Researcher: A lone tyrosine sits amid the strands of this site, with glutamates on either side. The target is a Eubacteriales protein listed as immunoglobulin, possibly one domain of it.

Target sequence: MTLTKVEQETIVLFNEAEATASVYTHNAALQRILLELCQSHPAQASRTEDNRHGGLTFEIPKKWVKIAPPRALSEAQKKVLEDMNRRNQERRK

Starting minibinder, 66 residues: SESLEELIMRGMRAILEGTPAELREVAEKLENAADRYVREGDHMRYLMAMRMVVKAQTAARRKARQ

Backbone model:
């Protein structure tokens, strides 16, 4: 039996008394990001629960929770990426 | 024997005034209920139970650190 997409929620939960947030999510892309952070920053991020239906819960610092509108790469940023790729290909020689 | 409403109310009281053990117990009962709701296709009760599980488990970890 599988959950519907509506049931596959993401919940970010914190209050004003704590320095950490709980992130419960079914979103695969967010889970990948959070798992990588658990590996790179194990003192600050951990996976704490698995609901056995595809939902994972993580604990992270509240200060890592950011909400921003989407951004497009600027022309300068696109050029930096192009220059980096060219240099990397030249290095392989 | 405890209804979903009673479990949710017990969880909320435990968040405010309970121990980590009380919170873990109610979260486990709500998780067992959520497993049942998944099998039955009771989508509304699943949502209600799991939202409370997340809150109770979070509170248990936080209280255990105090």
């Amino acid at each position: 039996m599988t959950l519907t997409k509506v049931e596959q929620e993401t919940i970010v939960l914190f209050n004003e008394a704590e320095a950490t947030a709980s992130v419960y999510t079914h979103n695969a892309a967010l889970q990948r990001i959070l798992l990588e952070l658990c590996q790179s920053h194990p003192a600050q991020a951990s996976r704490t629960e698995d609901n056995r239906h595809g939902g994972l819960t993580f604990e992270i610092p509240k200060k890592w929770v950011k909400i921003a509108p989407p951004r497009a790469l600027s022309e300068a940023q696109k050029k930096v990426l192009e220059d980096m790729n060219r240099r990397n290909q030249e290095r392989r020689k | 024997s405890e209804s979903l409403e009673e479990l949710i109310m017990r969880g909320m009281r435990a968040i405010l005034e309970g121990t980590p053990a009380e919170l873990r117990e109610v979260a486990e009962k709500l998780e067992n209920a959520a497993d049942r709701y998944v099998r039955e296709g009771d989508h509304m009760r699943y949502l209600m139970a799991m939202r409370m599980v997340v809150k109770a488990q979070t509170a248990a970890r936080r209280k255990a650190r105090q």

How do they meet?

Modeller: The binder's third helix crosses the target's strands, covering that tyrosine, Tyr24, while its second helix adds contacts alongside. All structures and binding outcomes here are predictions, not experimental measurements.

Researcher: Binder Arg39, in helix 2, only grazes target Met1. What does Arg39Glu do?

Modeller: Computed binding is about the same, so the start remains the running best. Glutamate also just grazes Met1, suggesting that charge matters little at this edge.

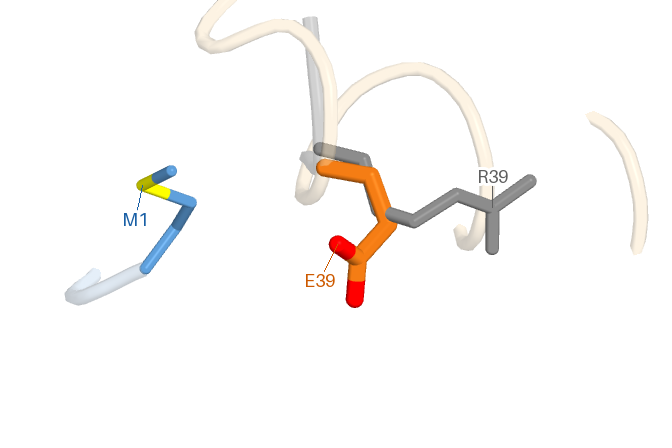
Arg39Glu near target Met1, with the old side chain gray, the new one orange and target residues blue. These views use one predicted model apiece and draw its polar contacts as dashes; some don't hold up in repeat predictions, and the text doesn't count them.

Researcher: Binder Met50, in helix 3, rests against target Tyr24 and Asn51, while terminal Gln66 brushes target Glu18. What about Met50Leu/Gln66Arg?

Modeller: Computed binding goes down sharply. Leu50 keeps Tyr24 but loses Asn51, Arg66 has no lasting contact, and binder Asp35 loses its salt bridge to target Arg52. Branched leucine may lack methionine's reach, though the two replacements aren't separated.

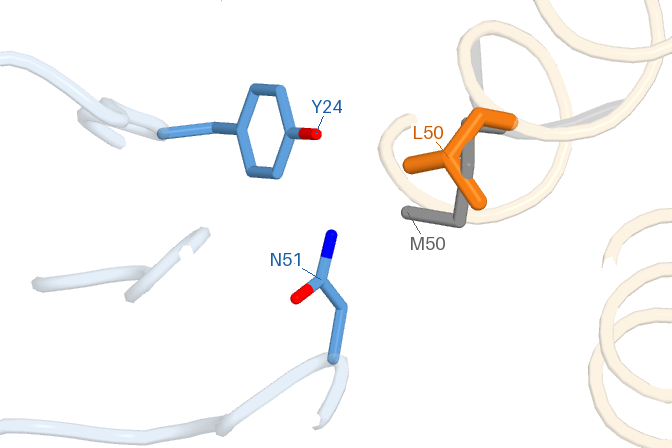
Met50Leu beside target Tyr24 and Asn51.

Researcher: Early in helix 3, binder His43 lies against target Glu7 and hydrogen-bonds to it. And His43Ser?

Modeller: It is computed to be favorable and becomes the running best. Serine keeps both interactions. Binder Tyr46 gains a hydrogen bond to target Tyr24, while binder Asp35 loses its bridge to target Arg52. A smaller donor may let the neighbors settle better.

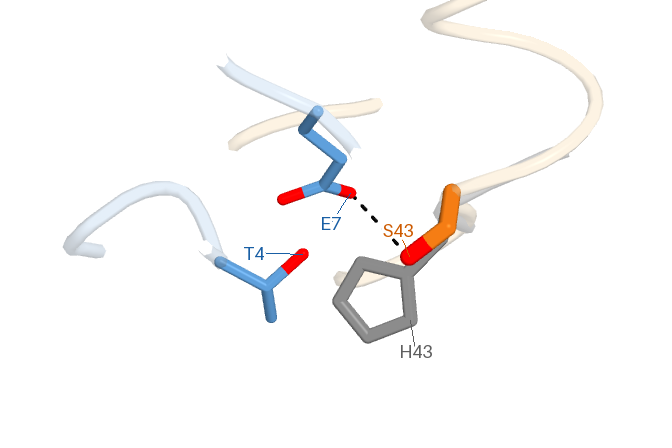
His43Ser with target Thr4 and Glu7.

Researcher: Binder Asp35, in helix 2, still hydrogen-bonds to target His53. How does Asp35Gln fare?

Modeller: Computed binding hardly moves, and aspartate stays. Glutamine finds no steady partner. Binder Tyr46 trades hydrogen bonds with target Tyr24 and Asn51 for one with His53, binder Val38 leaves His53, and binder Leu47 gains target Val6. These shifts may cancel out.

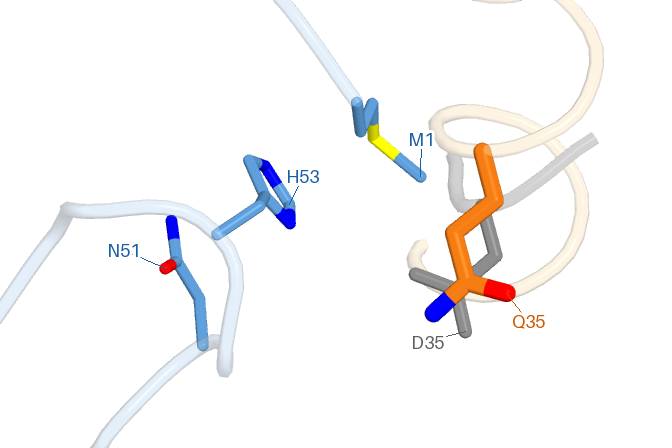
Asp35Gln with target Met1, Asn51 and His53.

Researcher: Binder Lys55, in helix 3, leans on target Leu13. What follows from Lys55Leu?

Modeller: The variant is about as likely to bind, by the model, and isn't kept. Leucine touches Leu13 too, so lysine's hydrocarbon stem probably already does the job.

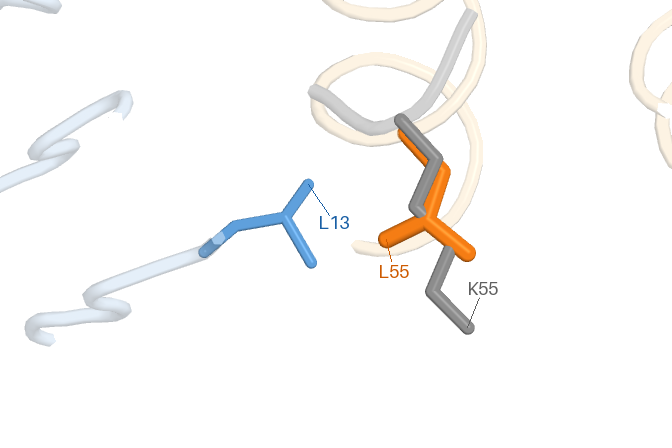
Lys55Leu beside target Leu13.

Researcher: What about Asp35Ala, at the binder's hydrogen bond to target His53?

Modeller: Computed binding holds level, so the running best stands. Alanine only skims His53. Binder Val38 and Tyr46 lose the same contacts as with glutamine, and binder Leu47 again gains target Val6. The aspartate's hydrogen bond appears dispensable.

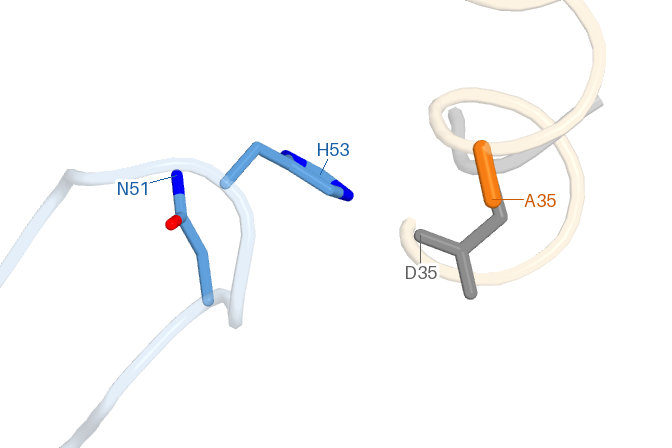
Asp35Ala with target Asn51 and His53.

Researcher: Binder Arg39 still brushes target Met1. What does Arg39Glu do with Ser43 present?

Modeller: It is computed to be neutral and is set aside. The contact with Met1 stays marginal.

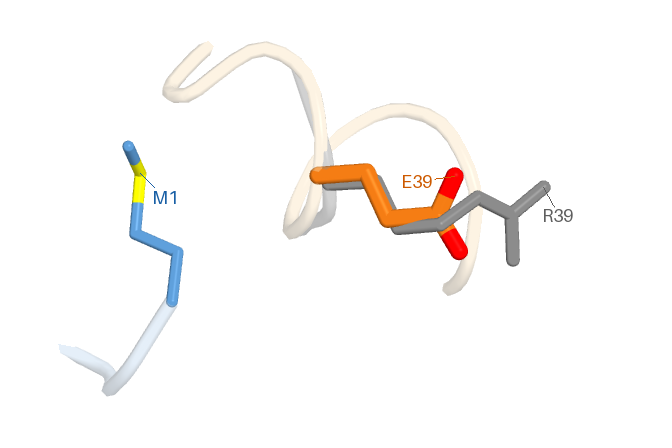
Arg39Glu beside target Met1.

Researcher: Binder Val54, midway along helix 3, sits against target Tyr24. And Val54Asn?

Modeller: That variant is far less likely to bind, by the model. Asparagine still meets the ring, but binder Arg61 loses its hydrogen bond to target Ser22. Burying a polar amide where valine offered a nonpolar surface is probably costly.

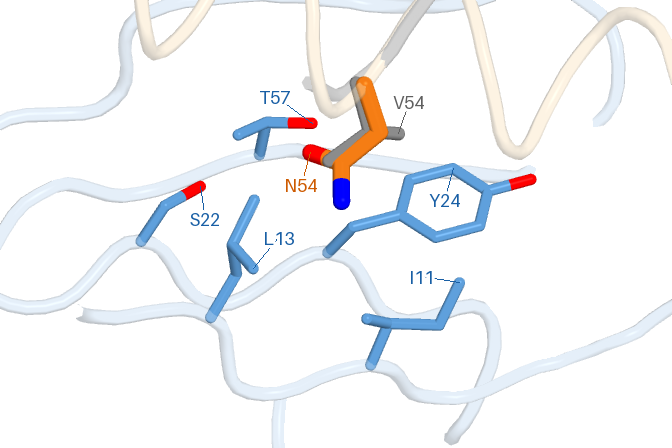
Val54Asn among target Ile11, Leu13, Ser22, Tyr24 and Thr57.

Researcher: Binder Val38, in helix 2, touches target Leu3 and His53. Binder Arg62, in helix 3, forms a salt bridge with target Glu18 and a hydrogen bond to the Thr20 backbone. What about Val38Pro/Arg62Asn?

Modeller: Computed binding is essentially unchanged, and neither is kept. Pro38 meets target Met1, Leu3 and Glu7, while Asn62 touches Glu18 without either polar bond. Gains elsewhere, including binder Glu31 against target Asn51, may offset those losses.

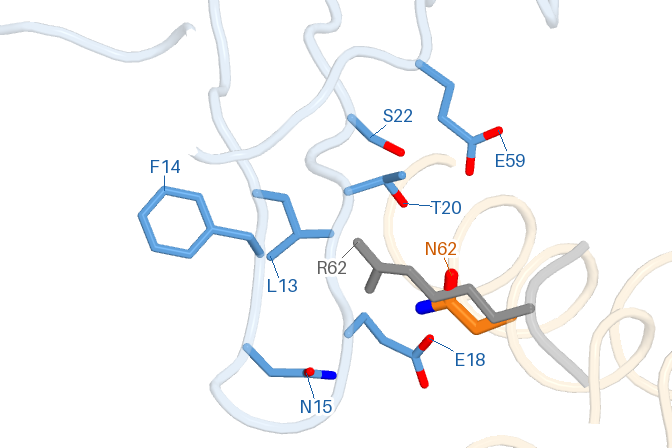
Arg62Asn with nearby target residues including Glu18 and Thr20.

Researcher: Binder Ser43 hydrogen-bonds to target Glu7. Farther along helix 3, Arg61 hydrogen-bonds to target Ser22 and Thr48 and pairs with Glu49. How does Ser43Arg/Arg61Glu fare?

Modeller: It is computed to be strongly unfavorable. The binder can't be placed reliably, so there are no new contacts to interpret. Glu61 might be repelled by target Glu49 and Glu59, or Arg43 might crowd its site.

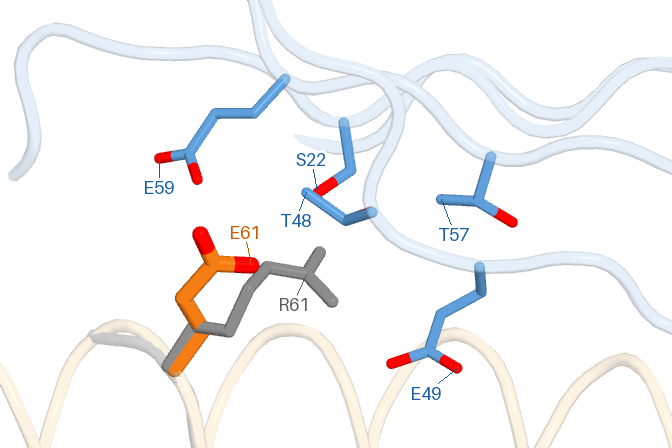
Arg61Glu with target Ser22, Thr48, Glu49, Thr57 and Glu59.

Researcher: Binder Leu23, in helix 2, has no lasting contact with the target. And Leu23Ala?

Modeller: Computed binding goes up, and Ala23 joins Ser43 in the running best. Alanine makes no steady contact either, so the interface doesn't explain the gain.

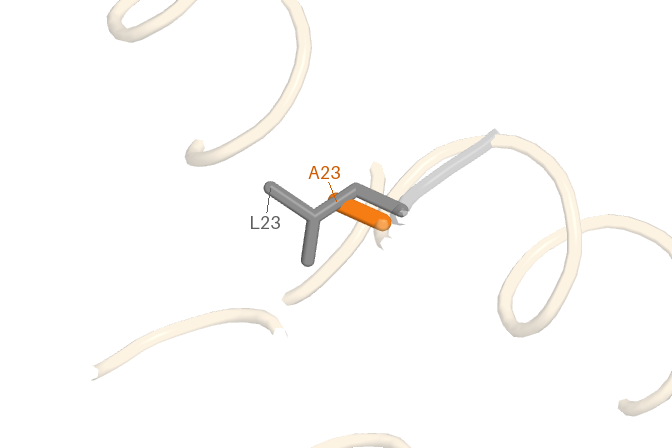
Leu23Ala, with no target residue near enough to draw.

Researcher: Binder Val38 touches target Leu3 and His53. Binder Thr58, in helix 3, rests on target Leu13 and Ser22, hydrogen-bonding to the serine. What does Val38Phe/Thr58Leu do?

Modeller: Computed binding goes down steeply. Phe38 adds target Met1 and Thr2, and Leu58 keeps both neighbors but cannot form the hydrogen bond. Binder Arg61 also loses its bond to Ser22, and binder Tyr46 its bond to target Tyr24. Lost polar pairing or excess bulk could be responsible, and neither replacement can be singled out.

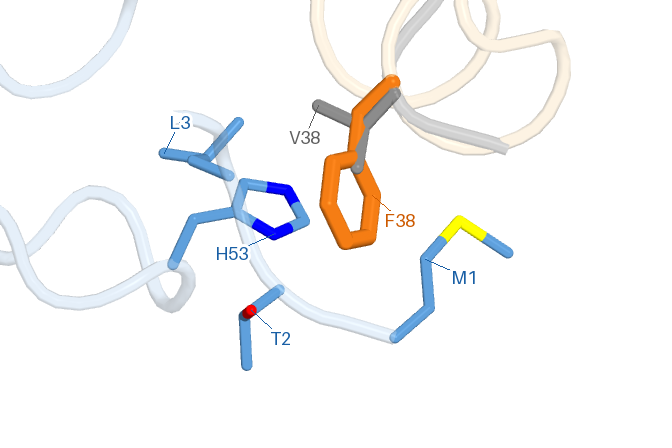
Val38Phe with target Met1, Thr2, Leu3 and His53.

Researcher: With Ala23 in place, binder Arg39 still skims target Met1. What about Arg39Glu now?

Modeller: Computed binding again stays level, and arginine remains. Glutamate makes the same faint contact, consistent with a peripheral position.

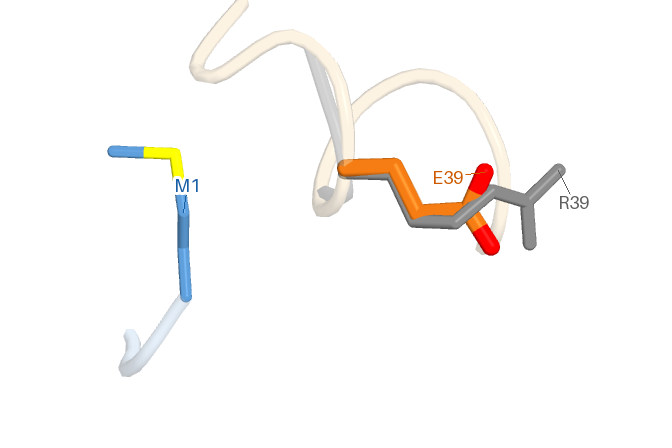
Arg39Glu next to target Met1.

Researcher: Binder Tyr46, in helix 3, lies against target Leu3 and Glu7 and hydrogen-bonds to target Tyr24. And Tyr46Lys?

Modeller: The variant is much less likely to bind, by the model. Lysine gains a salt bridge to Glu7 but loses Leu3 and Tyr24. Binder Met50 takes over from Val38 against Leu3, and binder Ser43 and Leu47 lose their packing against Glu7. An ion pair apparently cannot replace the ring's broad surface.

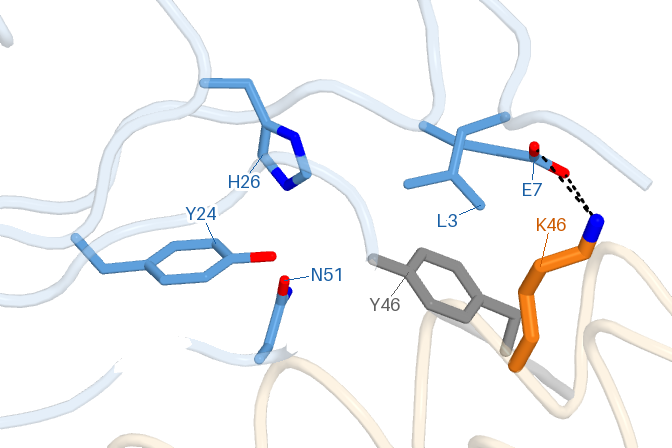
Tyr46Lys among target Leu3, Glu7, Tyr24, His26 and Asn51.

Researcher: Binder Arg61 links target Ser22, Thr48 and Glu49. What does Arg61Asn do?

Modeller: It is computed to be unfavorable. Asparagine manages only a hydrogen bond to Glu49, probably because it lacks arginine's length and charge.

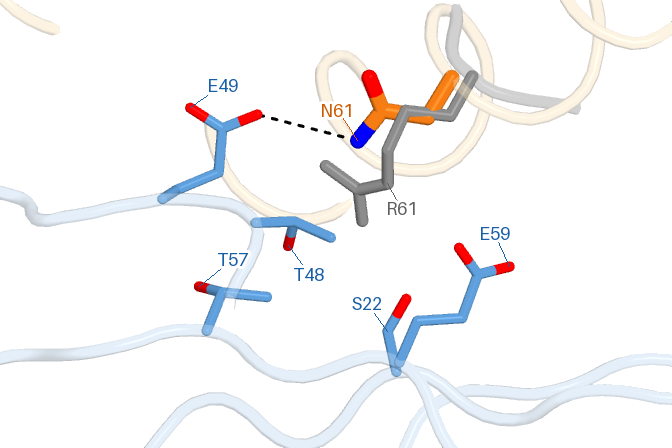
Arg61Asn with target Ser22, Thr48, Glu49, Thr57 and Glu59.

Researcher: In helix 2, binder Glu31 grazes target Asp50 and Asn51, while binder Ala33 has no steady target partner. What about Glu31Leu/Ala33Leu?

Modeller: This variant is more likely to bind, by the model, and becomes the running best. Leu31 settles against Asn51, while Leu33 makes no lasting target contact. Closer packing or removing a negative charge near Asp50 may help, but Leu33 could also contribute through the binder's fold.

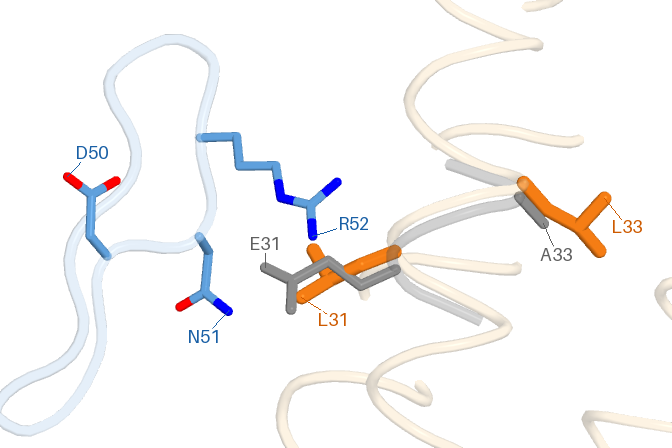
Glu31Leu/Ala33Leu with target Asp50, Asn51 and Arg52.

Researcher: Binder Arg61 still engages target Ser22, Thr48 and Glu49. How does Arg61Leu fare?

Modeller: Computed binding goes down, so arginine stays. Leucine gives up those partners and lies against target Glu59. A nonpolar side chain seems poorly matched to this patch of hydroxyls and carboxylates.

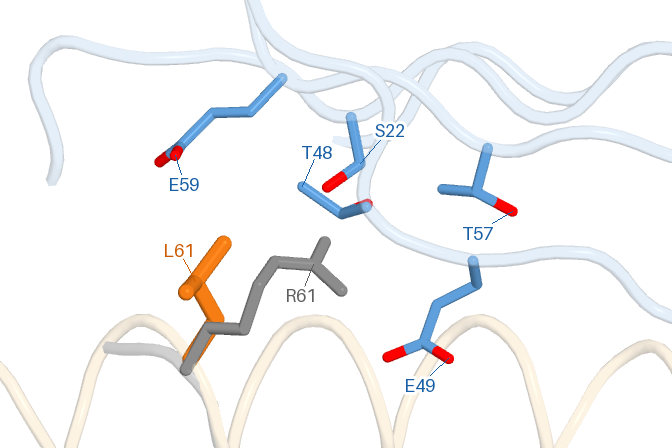
Arg61Leu with target Ser22, Thr48, Glu49, Thr57 and Glu59.

Researcher: Which design is best overall?

Modeller: The one carrying Leu23Ala/Glu31Leu/Ala33Leu/His43Ser. It is far more likely to bind than the start, by the model, and its interface is predicted with confidence.

Final sequence: SESLEELIMRGMRAILEGTPAEAREVAEKLLNLADRYVREGDSMRYLMAMRMVVKAQTAARRKARQ

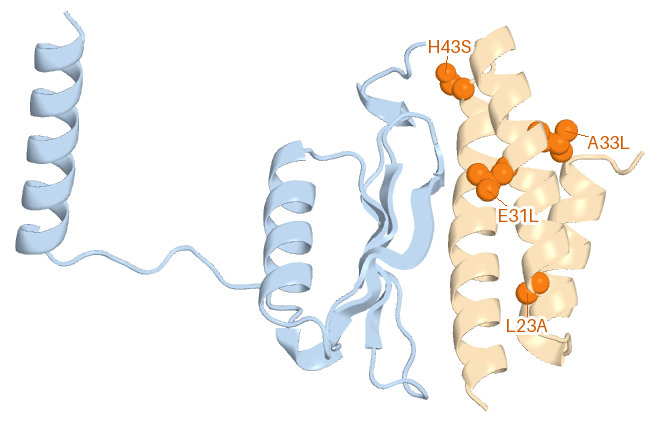
The final complex, with the target pale blue, the binder pale orange and side chains that differ from the start as orange spheres.

Researcher: What does this target want from a binder?

Modeller: The predictions favor an interface carried by helix 3. The clearest preferences are an aromatic ring at binder position 46 against target Leu3 and Glu7, a compact nonpolar residue at 54 against target Tyr24, and a long, positive hydrogen-bond donor at 61 for target Ser22, Thr48 and Glu49. At binder position 43, small polar serine suits target Glu7.

Binder Met50 and Thr58 look worth keeping, as do leucines at 31 and 33, though that evidence comes from paired replacements. Alanine at 23 is favored without an evident contact. Binder positions 35, 39 and 55 tolerate the replacements tried.

The predictions argue against lysine at 46, a polar amide at 54, and shorter, uncharged residues at 61. They also caution against counting on a new salt bridge or a larger side chain when existing packing and hydrogen bonds are lost in exchange.